Student: The target is bacterial large ribosomal subunit protein uL23: MEARDILIRPLITERTTQLMAEGKYVFVVAKAANKIEIAKAVAEVFKVKVDKVNTVNVLGKTKRMGRTSGKRPDYKKAIVKLAAGESIEFFEA

The starting nanobody is: QLQLVESGGGLVQAGGSMRLSCAASRNGDIAIYGWHRQAPGKQRELVAKIILKVIDYADSVKGRFTISRDNTKNTVYLQMNSLKVEDTAVYYCAAFVDDPWRSYWGQGTQVTVSS

In silico complex, binder last:
């Protein structure tokens, strides 16, 4: 699984932005990706050293829409702690 | 497509003030705004960024520059006070959209600080 298939997008919210001050960055990642693959993908894409990765499987919520119900997809998020002194700059392509 | 248009640059004397504006061509799903600058012969550097409500500055501009945003106008500003000759550069507005994952850059506006 290639790095670009593993890292779907950064998750940027008020809470996850506060984590950036601690060197922690949150991503939506492929469900099949494990912590080792995620760490390698982040290191490759952003040229940073990764200290650890924690993952959380987030269950989609069921939402009723008329006669049918829709469920937002389940997704996996990764909390990636960088080595001391490392940071991610999102503006660089 | 998102287009960013900077304005407000020009010539200013050292110690003076100037405000840059950056208008985004559409909608407010922009996660991060930033101002960067590039002096002749130097690498482009981050000056200021705003991630939602969190603001960060380069050490060289702390206390002198202020970034702000007006989401109703899709505009970000850089207020520059106590300008120094070393602040002379082309200033670029940048925007980051997290879904889809993409960065956008303006064409830049020249700021020249004379002694």
């Amino acid at each position: 699984m290639e790095a670009r298939d593993i890292l779907i997008r950064p998750l940027i919210t008020e809470r996850t932005t506060q984590l950036m001050a601690e060197g922690k960055y949150v991503f939506v990642v492929a469900k099949a990706a494990n912590k080792i693959e995620i760490a390698k993908a982040v290191a490759e894409v952003f040229k940073v050293k990764v200290d650890k990765v924690n993952t959380v499987n987030v269950l989609g919520k069921t939402k009723r829409m008329g006669r049918t119900s829709g469920k937002r997809p389940d997704y996996k998020k990764a909390i990636v702690k960088l080595a001391a002194g490392e940071s991610i700059e999102f503006f660089e392509a | 497509q998102l287009q960013l248009v900077e304005s407000g640059g020009g010539l200013v004397q050292a110690g003076g003030s100037m405000r840059l504006s950056c208008a985004a061509s559409r909608n407010g799903d922009i996660a991060i705004y930033g101002w960067h600058r590039q002096a002749p012969g130097k690498q482009r550097e981050l000056v200021a960024k705003i991630i939602l409500k969190v603001i960060d500055y380069a050490d060289s501009v702390k206390g002198r520059f202020t970034i702000s945003r007006d989401n109703t106008k899709n505009t970000v500003y850089l207020q520059m006070n106590s300008l120094k000759v070393e602040d002379t550069a082309v200033y670029y507005c940048a925007a980051f959209v997290d879904d889809p994952w993409r960065s956008y850059w303006g064409q830049g506006t020249q700021v020249t600080v004379s002694s």

Where do they meet?

Tutor: The binder's CDR loops and framework cover target loop residues I12, F90 and F91. CDR2 also reaches the target's helical E14 and T17, and CDR3 its L7 to P10 stretch and F46. Numbering is sequential along each chain. All structures and binding effects here are computed predictions, not measurements.

Student: Binder I32 in CDR1 touches target I12, F90 and F91, and A94 in CDR3 touches F91. Would I32T with A94K hold more firmly?

Tutor: No, far less firmly, by prediction. No reliable pose emerges, so contacts cannot explain it, though polar side chains may suit this hydrophobic patch poorly. The start remains the working design.

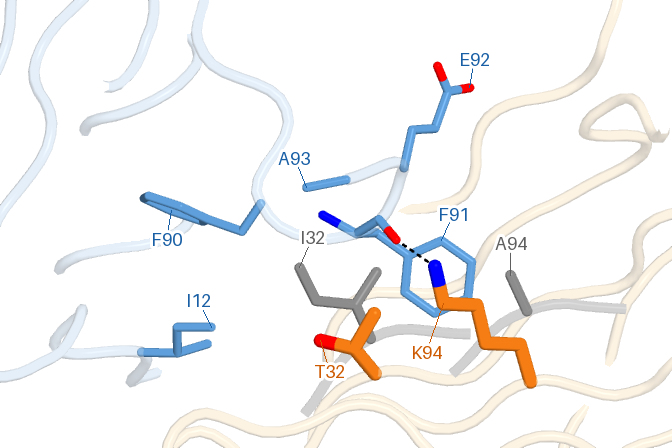
I32T and A94K near target I12, F90 and F91, with old side chains gray, new ones orange and target residues blue. The close-ups each come from a single predicted structure, whose polar contacts are dashed; only those that persist from model to model count as bonds in the text.

Student: In CDR3, D98 touches target I12, while S103 hydrogen-bonds to the backbone of target F90 and F91. How does a candidate with D98G and S103E compare?

Tutor: It is predicted to fall far short. G98 only grazes target R9, and E103 bonds to target E92's backbone but brings two negative charges together. Repulsion may contribute, as may binder D99's lost salt bridge to target R9.

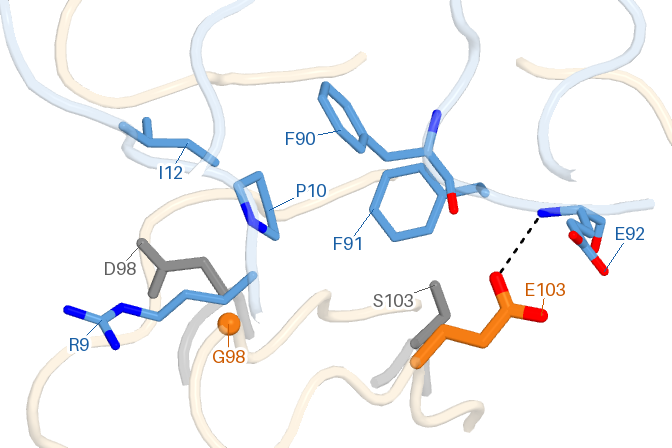
S103E and D98G near target R9, I12, F91 and E92.

Student: V54 in CDR2 touches target T17, and F96 in CDR3 touches target P10, I12, F90 and F91. Should V54T with F96V enhance or reduce affinity?

Tutor: It is expected to enhance it, and this becomes the working design. T54 skims T17, while V96 keeps only F90 and F91. Losing contacts does not explain a gain, and neither mutation can take sole credit.

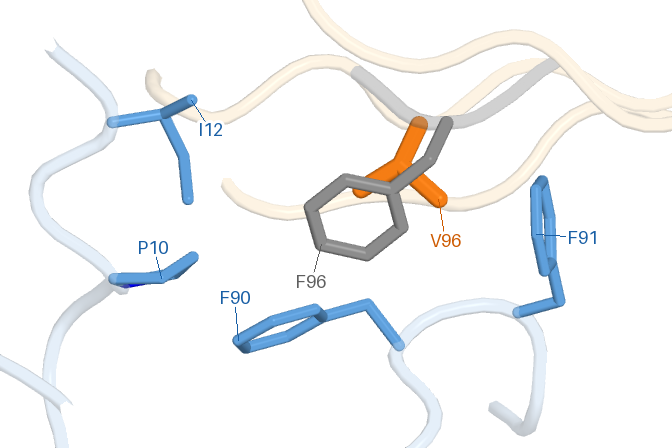
F96V near target P10, I12, F90 and F91.

Student: In CDR3, D99 forms a salt bridge with target R9, and W101 lies against target L7, R9, P10 and F46. What happens with D99G and W101F?

Tutor: Predicted binding gets much weaker. The bridge disappears, and F101 meets only target L7 and V45. Both the lost charge and the smaller ring probably matter.

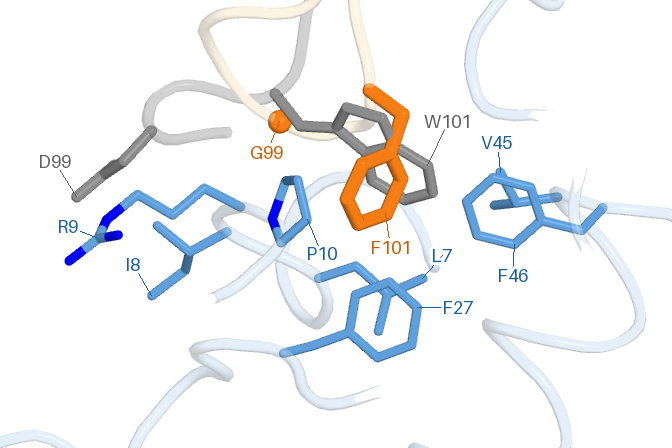
W101F and D99G near target L7, R9, V45 and F46, with the old binder overlaid on the new pose.

Student: K49 in CDR2 pairs with target E89 and touches F91, while binder S103 bonds to the target backbone. Would K49L with S103A grip more firmly?

Tutor: No, less firmly in the model. Both new residues touch F91, but the salt bridge and hydrogen bonds vanish. Hydrophobic contact apparently cannot replace them.

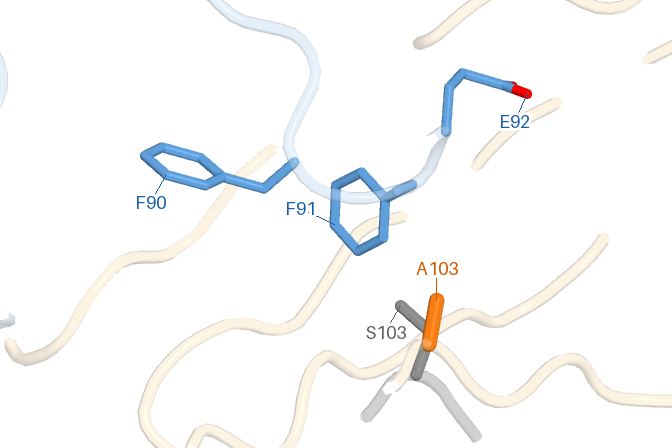
S103A near target F90, F91 and E92.

Student: Binder A94 sits against target F91. How does A94M compare with the working design?

Tutor: Its predicted affinity falls far short, with no dependable pose to inspect. I infer that there is little room beside F91, which also fits the candidate containing A94K.

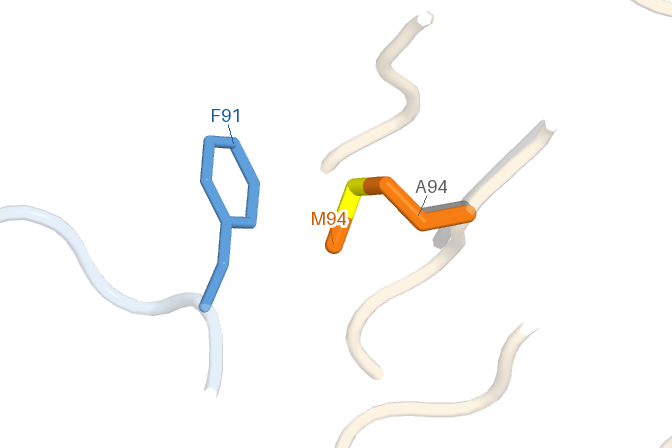
A94M near target F91.

Student: Binder T54 only skims target T17. Is T54L expected to raise or lower affinity?

Tutor: Neither is expected, so T54 stays. Leucine rests on target T17 and M20, but extra packing on this helix seems to add little.

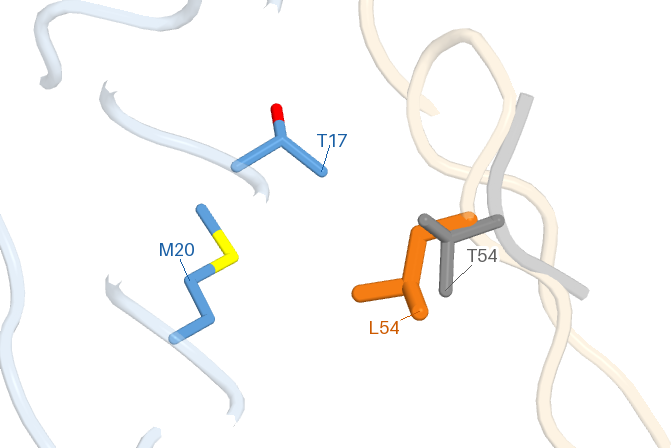
T54L near target T17 and M20.

Student: Binder V96 contacts target F90 and F91. What happens with V96L?

Tutor: Predicted binding is roughly unchanged. L96 keeps F90 but loses F91, as do binder L46 and K49. Either aliphatic residue seems tolerable, and valine stays.

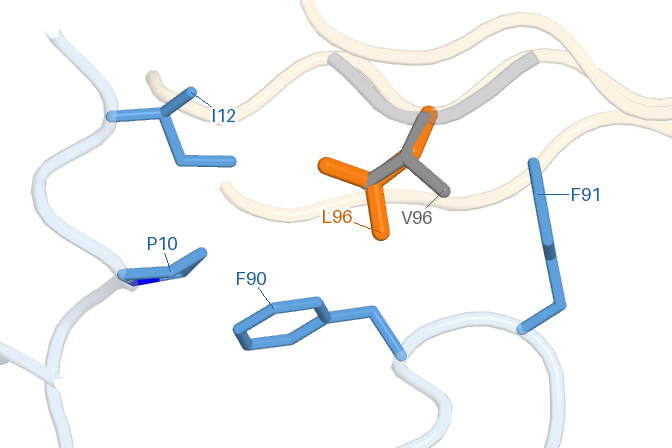
V96L near target P10, I12, F90 and F91.

Student: Binder A94 meets target F91, and binder W101 covers target L7, R9, P10 and F46. Would A94I with W101V hold tighter?

Tutor: No, the modelled hold is far weaker, and the pose is uncertain. Crowding at 94 and lost surface at 101 are plausible causes that this candidate cannot separate.

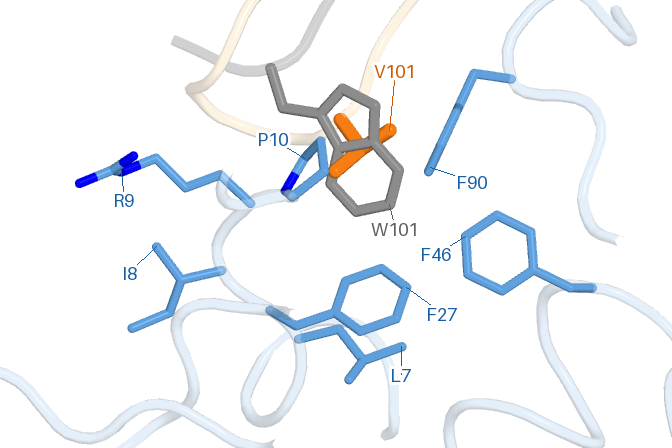
W101V near target L7, R9, P10 and F46.

Student: Binder I32 touches target I12, F90 and F91. How does I32L compare?

Tutor: It closely matches the working design in predicted affinity and is not kept. L32 loses I12 but retains both phenylalanines, which may suffice. Binder R44 also gains a salt bridge to target E92.

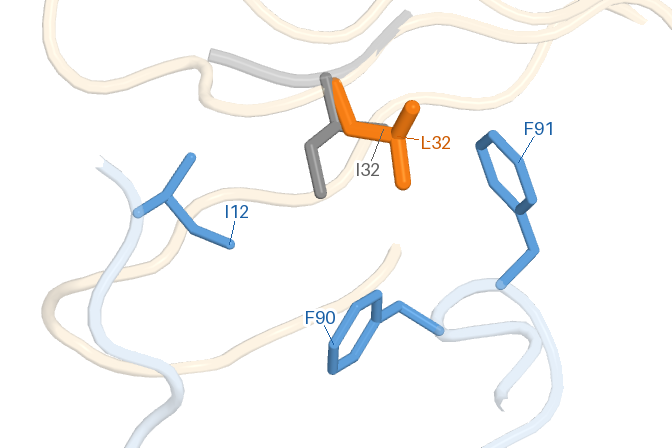
I32L near target I12, F90 and F91.

Student: A31 in CDR1 touches target I12, and binder D99 pairs with target R9. Should A31G with D99Y enhance or reduce affinity?

Tutor: It is expected to reduce it. G31 scarcely reaches I12, and Y99 touches R9 without a charge to pair. Either loss could be responsible, even though binder D98 now bridges to R9.

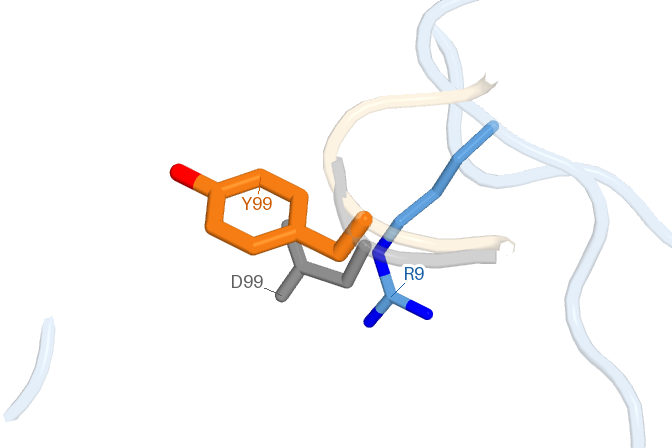
D99Y near target R9.

Student: L52 in CDR2 lies against target I12 and T13. What does L52Y do to binding?

Tutor: Very little, by prediction, so leucine stays. Y52 adds target E14. Binder K53 loses its salt bridge to E14 while binder D98 gains one to target R9, so the changes may cancel.

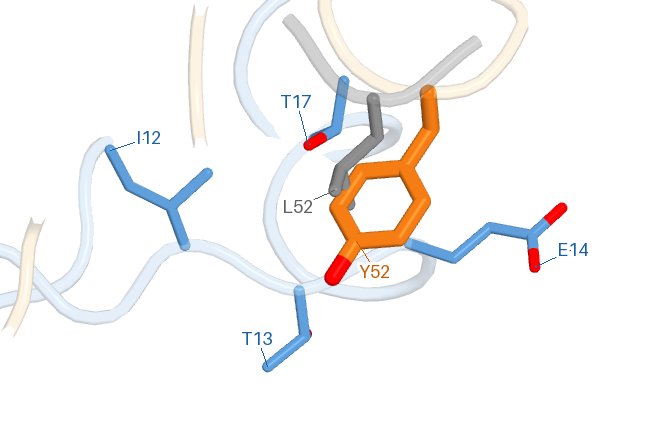
L52Y near target I12, T13, E14 and T17.

Student: A95 in CDR3 hardly reaches target F91. Would A95W hold more firmly?

Tutor: No, about as firmly in the model, and it is not kept. Nearby contacts shift, but W95 makes no lasting contact with the target, perhaps because it points away.

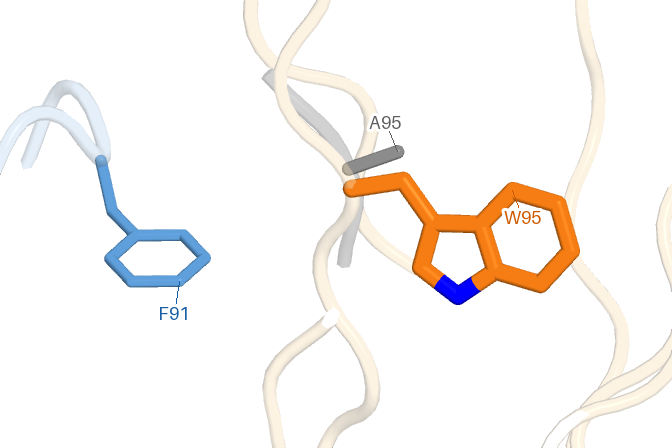
A95W near target F91.

Student: Back at binder L52, beside target I12 and T13, how does L52M compare?

Tutor: Its predicted affinity is a close match, so leucine stays again. Like tyrosine, methionine keeps both contacts and adds target E14, suggesting a spot that accepts varied shapes.

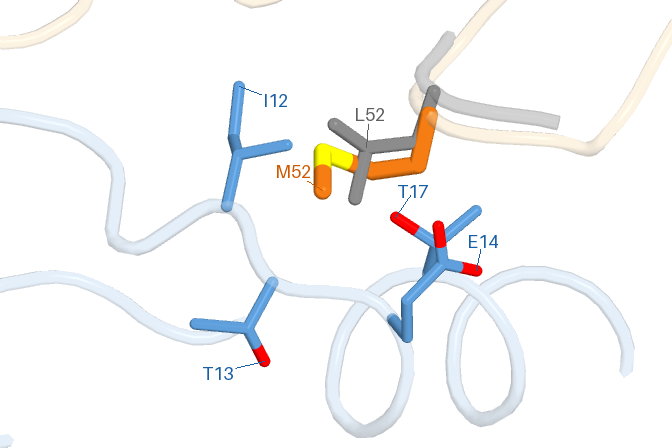
L52M near target I12, T13, E14 and T17.

Student: Binder W101 spans target L7, R9, P10 and F46. Is W101I likely to enhance or reduce affinity?

Tutor: A large reduction is expected. I101 touches target L7, P10, F27 and F46 but loses R9, and binder S103 loses its bond to target F90. Tryptophan's broad ring probably supplies a fit that hydrophobicity alone cannot.

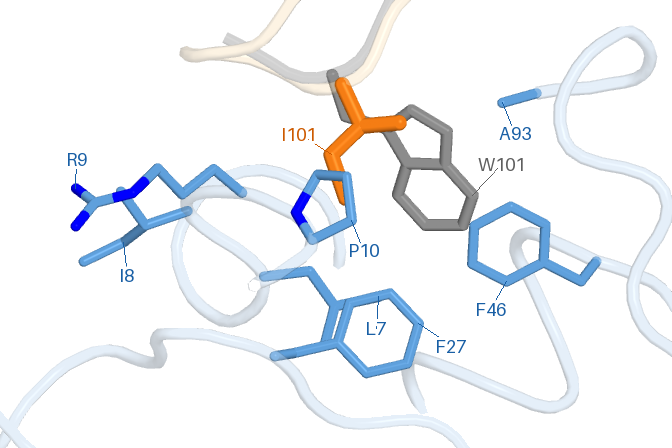
W101I near target L7, R9, P10, F27 and F46, with the old binder overlaid on the new pose.

Student: Binder A31 rests on target I12. What happens with A31P?

Tutor: Predicted binding improves, making this the working design. P31 still touches I12, so contacts do not explain the gain. Proline restricts the backbone and may steady CDR1 in its bound shape.

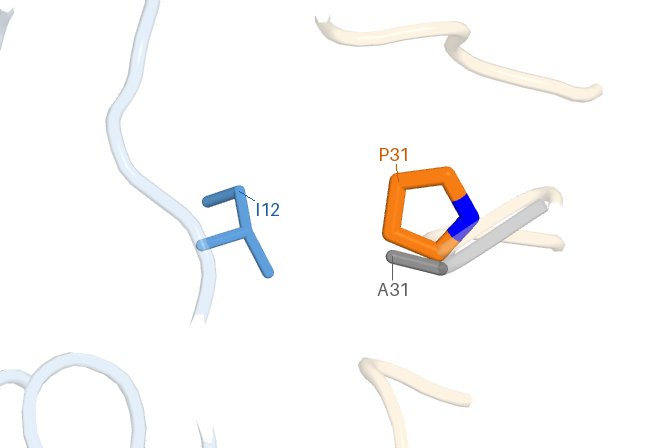
A31P near target I12.

Student: Y33 in CDR1 grazes target F91, and binder L52 now touches target I12, T13 and E14. Would Y33M with L52V hold more firmly?

Tutor: No, the predicted hold is about the same, and neither mutation is kept. Both new residues repeat the old contacts, which suggests tolerant positions.

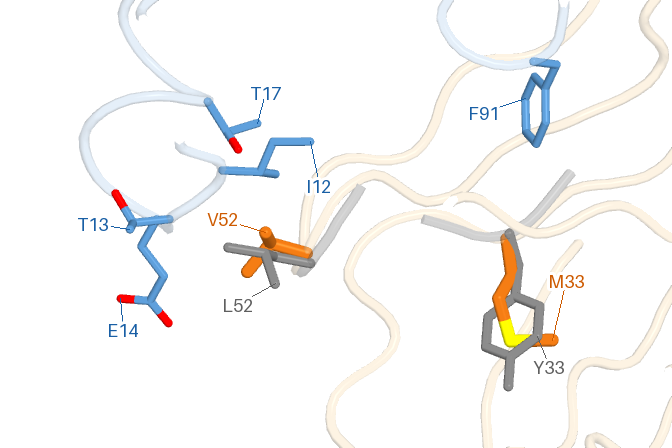
L52V and Y33M near target I12, T13, E14 and F91.

Student: Which candidate is best overall?

Tutor: The one carrying A31P, V54T and F96V, which has a confidently modelled interface and is predicted to bind far better than the start: QLQLVESGGGLVQAGGSMRLSCAASRNGDIPIYGWHRQAPGKQRELVAKIILKTIDYADSVKGRFTISRDNTKNTVYLQMNSLKVEDTAVYYCAAVVDDPWRSYWGQGTQVTVSS

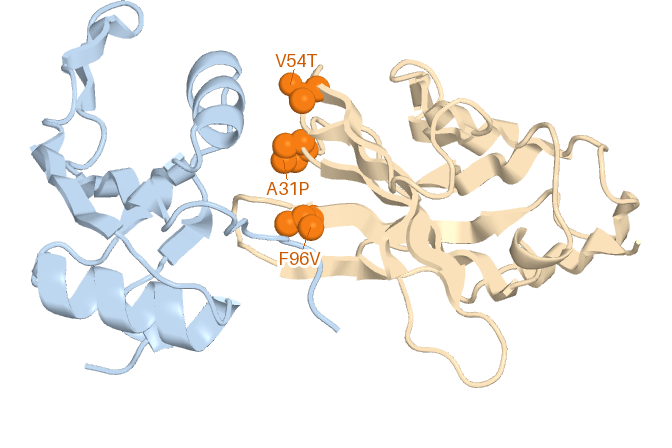
The final complex, with the target pale blue, the binder pale orange and side chains differing from the start as orange spheres.

Student: What does this target want from a binder?

Tutor: The predictions favor a snug hydrophobic surface around target F90 and F91, with aliphatic residues at binder 32 and 96, a small alanine at 94, and framework H36, L46 and W105 alongside. They favor tryptophan at binder 101, against target L7, R9, P10 and F46, and proline at binder 31, against target I12.

They also favor keeping binder K49 and D99 paired with target E89 and R9, and binder S103 bonded to the target backbone, though that evidence comes from paired mutations. Binder positions 33, 52, 54 and 95 look more forgiving. Avoid bulk at 94, smaller residues at 101 and, probably, negative charge beside target E92.